# Designing a minibinder against a Paracoccus BLUF domain-containing protein

The target, a BLUF domain-containing protein from Paracoccus: MYLRPNGQSARRDRQMNTQAGTLRASTAGQLVSVLYRSHALLSRDAFEASGAPAQFAANNRLRGITGYLHIEDGMFYQHLEGEAGAIGPLWNAIAADPRHRDVTEIGGGAIATRRFDRWAMGYNASDHRSLFDWTARSGLSLKGRHYAQVLTAFLEYASAGARVPA

The starting binder, 87 residues long: MSEEDRERNARIYDLVFELMKGMSEDEKEEFVAIVANLLGRMTSEQAASLAADLQALAAEAREKGFSKEEAARKLRNLLEEHEQRLN

A model of the two together, with the target as the first chain:
Amino acid sequence: MYLRPNGQSARRDRQMNTQAGTLRASTAGQLVSVLYRSHALLSRDAFEASGAPAQFAANNRLRGITGYLHIEDGMFYQHLEGEAGAIGPLWNAIAADPRHRDVTEIGGGAIATRRFDRWAMGYNASDHRSLFDWTARSGLSLKGRHYAQVLTAFLEYASAGARVPA
Amino acid sequence: MSEEDRERNARIYDLVFELMKGMSEDEKEEFVAIVANLLGRMTSEQAASLAADLQALAAEAREKGFSKEEAARKLRNLLEEHEQRLN
């Protein structure tokens, strides 16, 4: 059961911003994805130093979840894939994680195949394939009706050469 | 998906960006969305075929110099052909 997020003080800036219908409509064994963005509350270096990448990778491996996390300019962008029964609980945990705020679901739903199946959690180790450069080269803004697909395209593009936590 | 597959998919986006240079933002967004949808549905072999066709089209565009309208038409036809093969 999801609680609706409300505008809050700094102590309550972690907000659950989920579209409950997408994940609840899926059967537990159905392959699904979720794509979200959030405001990071720590730098990439602090995130790495915390051990979070390895922890997330270990937990995701146990649950058959794969995905890619892009960290840039104080934002997290993440695509996760797995069976709906595994993704649902993970999505709830992501919404409550104190390492970010304003978690916003951009897209999701049933998928036929995984895009990031090599990693339990891949992530960008550098700004080699940055969202800023990608938008400048393409001339695209992330404001159109195809935002979810465009962001997915960027994440797929950026994941080439991504680092895998130990 | 192998690291080689991911590098190929990144090259596919680079080729699409090259081909859509000069098009409107709405048209570019539409093409990128189409490619992203296709890649999410393709096998490794199907995506390799798409990459080869895009490489050839980009090479033709460099050699002949397509107008924006011709590039859009050829890119759309190529993507539609690949989508129909997914059945």

Two binder helices lie across the site. Helix 1 meets the target loop around R115 to W119 and helical residues including W134, R137, E156 and Y157. Helix 2 reaches the target's T113, R115 and the stretch from S138 to A153. Every residue numbered above 100 belongs to the target.

All structures and effects on binding described here come from computation, not experiment. Each mutant is built on, and compared with, the best design so far, called the reference.

## 1. A10K and Y13Q

Are A10K and Y13Q worth making in the binder? Probably not; binding is predicted to fall sharply. In helix 1 of the reference, A10 rests against the target's Y157, while Y13 lies against A153, E156 and Y157 and hydrogen-bonds to E156. The mutant cannot be placed reliably. Crowding by lysine or loss of the aromatic ring could each be responsible.

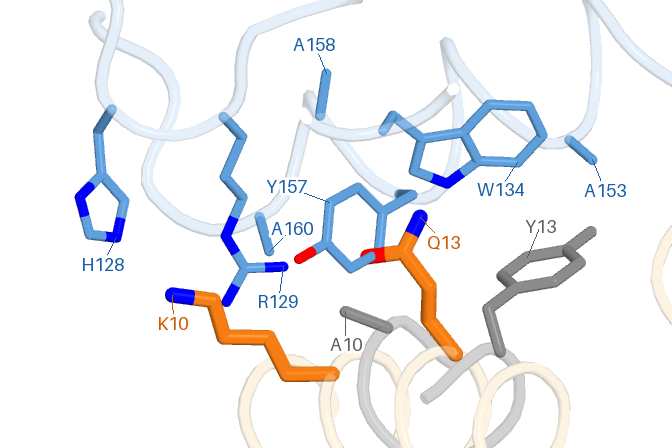
Y13Q and A10K overlaid on the reference pose, with old side chains gray, new ones orange, and target residues including A153 and Y157 blue. Throughout, dashed lines are the polar contacts of just the one model drawn; the discussion ignores those that don't recur across predictions.

## 2. E3N and F17Y

Do E3N and F17Y leave binding intact? No, they are predicted to impair it. The binder's E3 forms a salt bridge with the target's R118 and a hydrogen bond to the G161 backbone; neutral asparagine keeps neither. At position 17, tyrosine adds a hydrogen bond to W134 but gives up phenylalanine's contact with R137. The losses may outweigh the new bond.

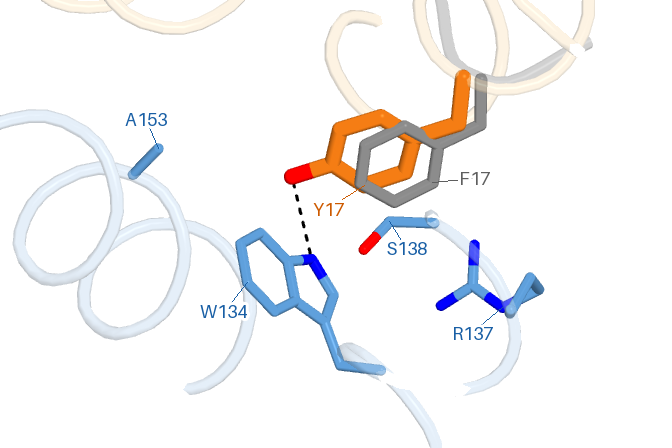
F17Y beside the target's W134, R137 and S138.

## 3. E3T and A10M

Is the mutant with E3T and A10M a weaker or stronger partner for the target? Weaker, by prediction, and its position on the target is uncertain. Threonine lacks the charge that pairs E3 with the target's R118, and methionine may be too bulky where A10 meets Y157.

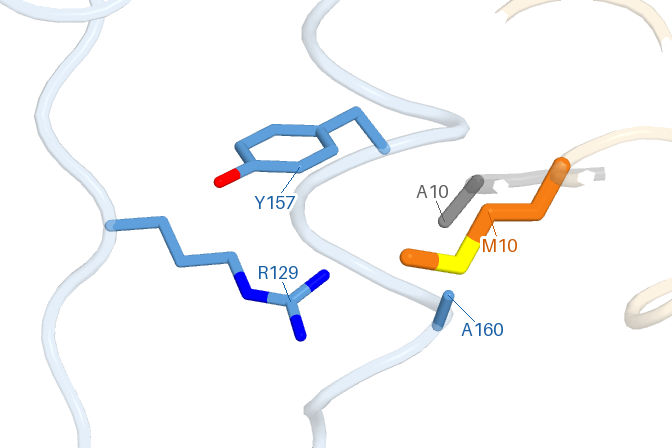
A10M near the target's R129, Y157 and A160.

## 4. D14A

Would you agree that D14A makes a better binder? The prediction disagrees: it binds far worse. D14, in helix 1, forms a salt bridge with the target's R137, and with alanine there no dependable bound arrangement emerges. Since nothing else is substituted, this charge pair looks like an important anchor.

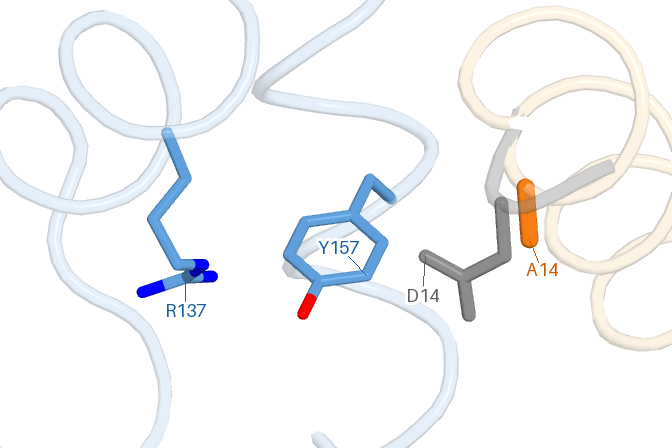
D14A with the target's R137 and Y157.

## 5. L39A

Does L39A bring stronger binding than the reference has? No, computed binding weakens, and the mutant has no well-defined placement. L39, in helix 2, only grazes the target's R115 and E156, so its contacts explain little. Leucine may instead support the binder's own fold. The starting design remains the reference.

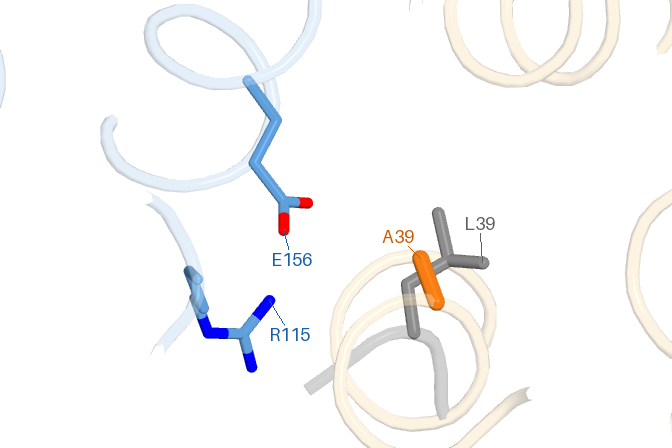
L39A near the target's R115 and E156.

## 6. E3D and E7Q

Is it worth putting E3D and E7Q into helix 1? Probably, yes; a gain in binding is predicted. The shorter D3 keeps the salt bridge to the target's R118, though not the bond to G161. Q7 gives up a salt bridge and merely brushes R129 and A160. Elsewhere, the binder's D14 gains a hydrogen bond to Y157, while N9 loses packing against E156. These contacts do not clearly explain the gain. Both substitutions enter the reference.

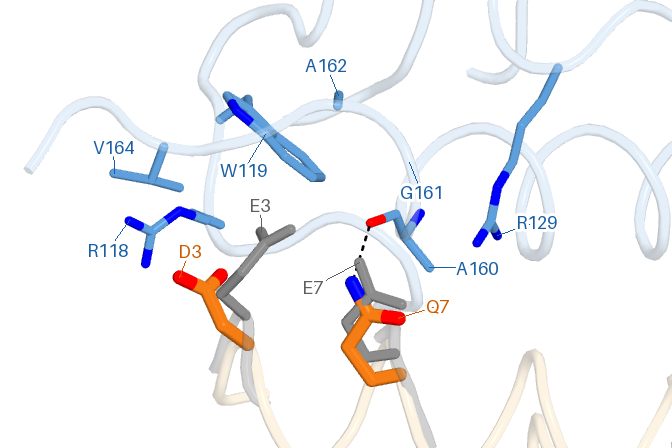
E3D and E7Q with the target's R118, R129, A160 and G161.

## 7. R6Y

Does R6Y leave binding intact? Yes, and it is predicted to improve it greatly. R6, in helix 1, forms a salt bridge with the target's D117, bonds to the R115 backbone and touches W119 and A160. Tyrosine trades the salt bridge for a hydrogen bond and keeps the other contacts. It adds packing against F116 and R118, plus hydrogen bonds to the D117 and R118 backbones. A flat ring tipped with a hydroxyl seems well matched to this loop. Y6 is carried forward.

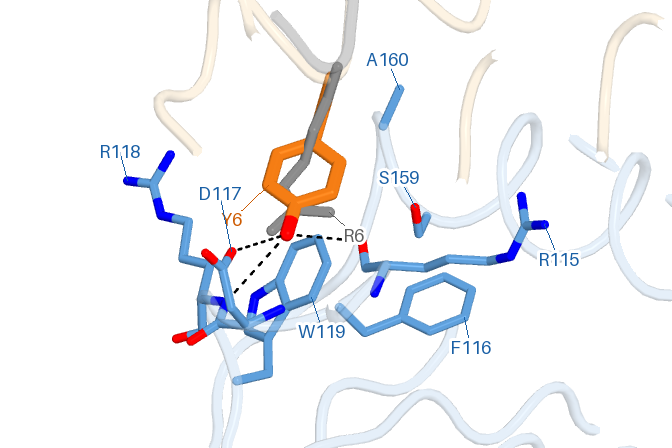
R6Y among the target's R115, F116, D117, R118 and W119.

## 8. E29V and L39F

Do E29V and L39F make a weaker or stronger partner? Much weaker, the calculation suggests. In helix 2, E29 lies against the target's G144, H146 and V150 and hydrogen-bonds to the H146 backbone. Valine touches L140, H146 and V150, but its side chain cannot make that bond. The binder's V32 and A33 also lose contact with V150 and H146, respectively. F39 meets E156 as leucine does, so suspicion falls on E29V, though the pair cannot be separated.

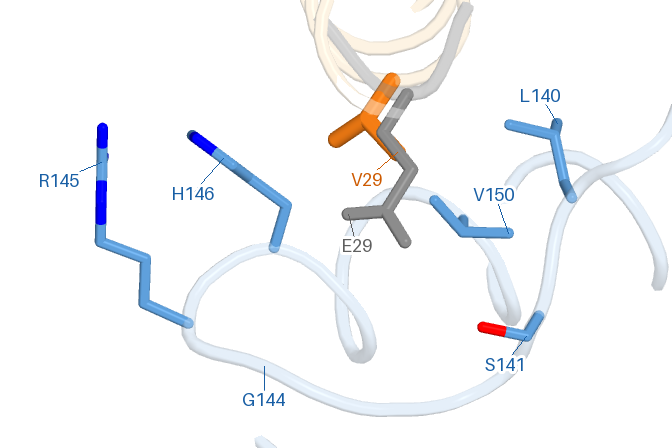
E29V beside the target's L140, G144, H146 and V150.

## 9. M20E and A36G

Suppose someone claims that M20E with A36G improves the binder. Should you agree? No; predicted binding is far worse, and no trustworthy complex emerges. M20, in helix 1, sits at the edge of the target's S138 and L140, while A36, in helix 2, bonds through its backbone to R115. A charge may be unwelcome beside leucine, and glycine may loosen the helix.

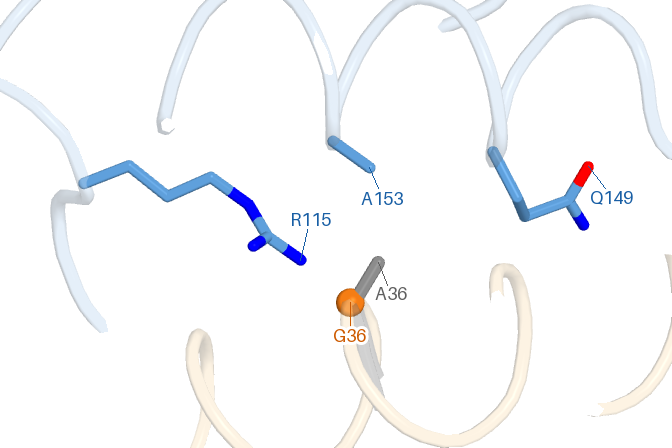
A36G overlaid on the reference pose, near the target's R115, Q149 and A153.

## 10. Y6L

Does Y6L strengthen binding relative to the reference? No, modelled binding weakens greatly. Leucine still touches the target's R118, W119 and A160, but loses F116 and all of tyrosine's hydrogen bonds to the loop. The binder's Y13 also parts from W134. Hydrophobic contact alone is apparently not enough at position 6.

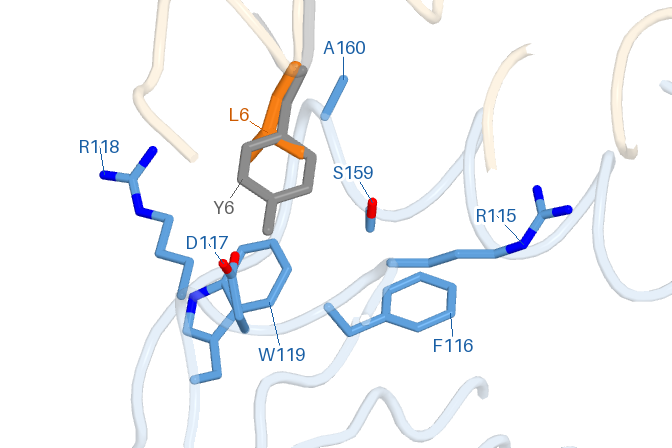
Y6L with the target's F116, D117, R118, W119 and A160.

## 11. M1Q and Y6W

Would M1Q and Y6W be worthwhile? Probably not; a large drop in binding is expected. Tryptophan lies against the target's R115, F116, R118, W119 and E156 but makes none of tyrosine's hydrogen bonds. At the binder's N terminus, Q1 loses the backbone bond to D117, and nearby D3 loses packing against R118. A larger ring seems a poor replacement for tyrosine, though M1Q may share the blame.

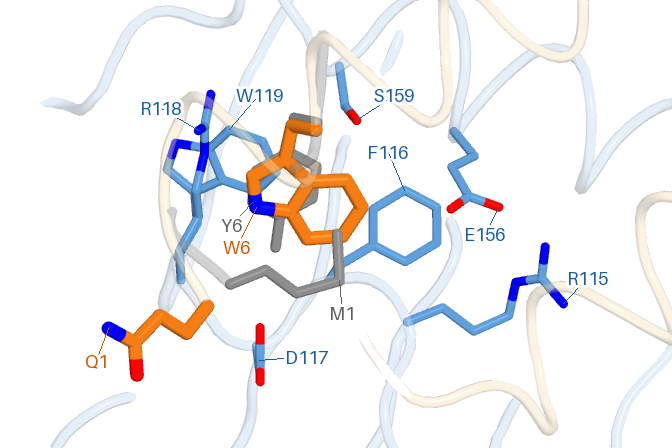
Y6W and M1Q near the target's R115, D117, R118, W119 and E156.

## 12. D14Q

Does binding survive D14Q unharmed? No, it is predicted to suffer. Glutamine rests against the target's Y157 but loses the salt bridge to R137, and the binder's Y6, N9 and Y13 each shed some packing. As with alanine, the missing negative charge is a likely cause.

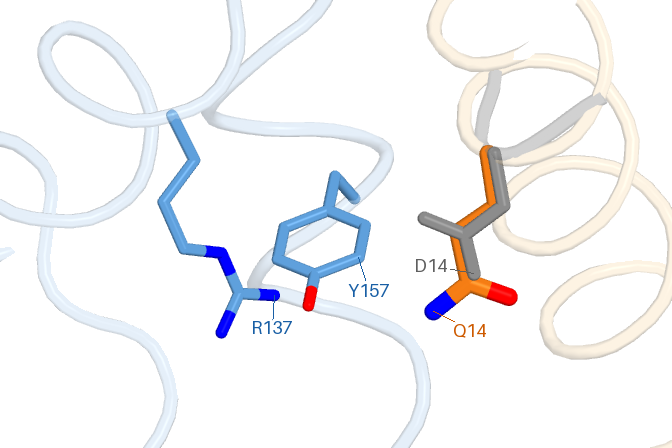
D14Q beside the target's R137 and Y157.

## 13. Y13R and E29Y

Is the binder a weaker or stronger partner with Y13R and E29Y? Far weaker, according to the prediction, which cannot position it with confidence. In the reference, Y13 nestles among the target's W134, A153, E156 and Y157, and E29 bonds to the H146 backbone. Arginine may suit that partly aromatic surface poorly, and tyrosine may not reproduce glutamate's fit beside H146.

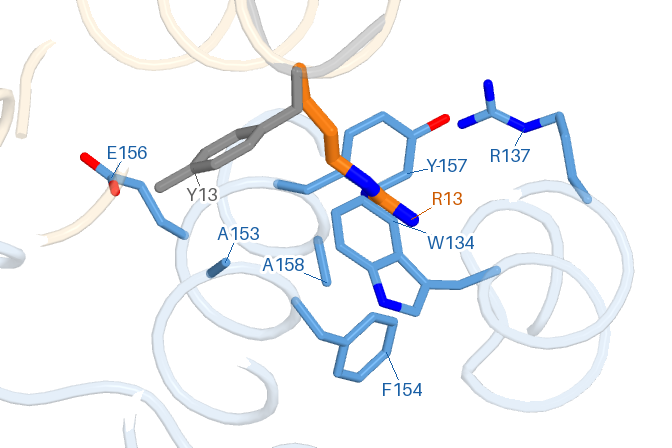
Y13R overlaid on the reference pose, among the target's W134, A153, E156 and Y157.

## 14. D14E and F17I

D14E and F17I make a better binder than the reference: agree or disagree? Agree; it is predicted to bind better. E14 keeps the salt bridge to the target's R137 and also packs against and hydrogen-bonds to Y157, plausibly thanks to its longer reach. I17 retains contact with W134 and S138 but not R137. Elsewhere, the binder's M20 settles against L140, while Y13 loses W134 and L39 loses E156. Neither substitution can be credited alone, and both are kept.

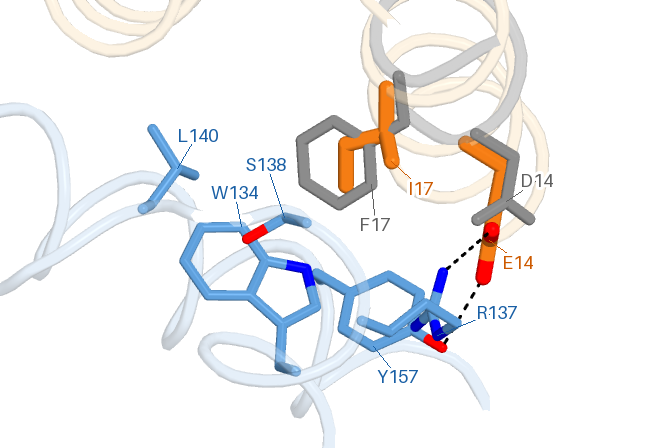
F17I and D14E with the target's W134, R137, S138 and Y157.

## 15. K28G

Does K28G give stronger binding than the reference? No, binding is expected to weaken. K28, in helix 2, hydrogen-bonds to the backbone of the target's S138, whereas glycine only skims L140. The binder's M20 gains contact with S138, but that apparently does not offset the lost bond or a possibly more flexible helix.

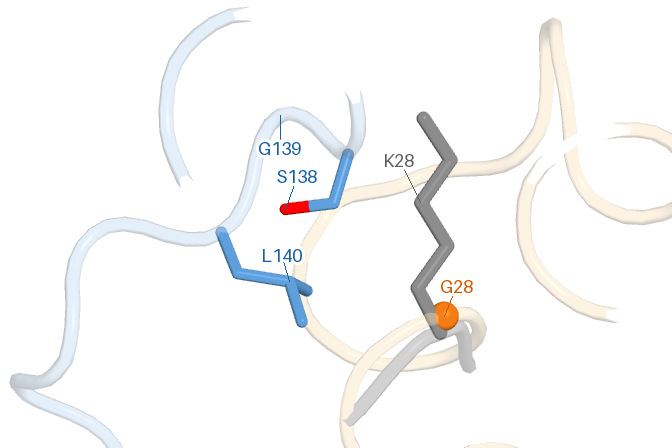
K28G near the target's S138, G139 and L140.

## What this target wants from a binder

The best design overall: MSDEDYQRNARIYELVIELMKGMSEDEKEEFVAIVANLLGRMTSEQAASLAADLQALAAEAREKGFSKEEAARKLRNLLEEHEQRLN

It carries E3D, R6Y, E7Q, D14E and F17I and is predicted to bind far better than the starting design, with a confidently modelled interface.

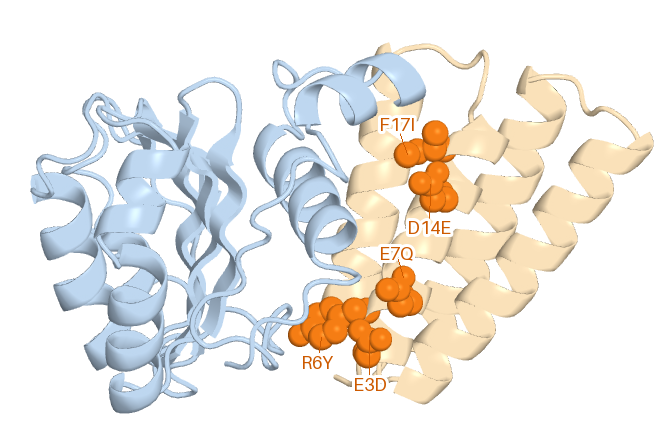
The final complex, with the target pale blue, the binder pale orange and side chains that differ from the start as orange spheres.

The predictions are clearest at two positions in binder helix 1. At position 6 they favor tyrosine, which both packs against and hydrogen-bonds to the target loop around D117. At position 14 they favor a negative charge facing the target's R137, with glutamate also reaching Y157.

Evidence from paired substitutions is less certain. It favors an acidic residue at binder position 3 opposite R118, a small one at 10 against Y157, tyrosine at 13 beside E156, and a nonpolar side chain at 17 against W134. The salt bridge from position 7 appears dispensable.

In helix 2, the predictions favor keeping K28 and L39 and, more tentatively, E29 and A36. They argue against putting glycine in this helix, neutralizing the acids that face the target's R118 and R137, or trading side chains that hydrogen-bond to the target's loops for ones that only pack.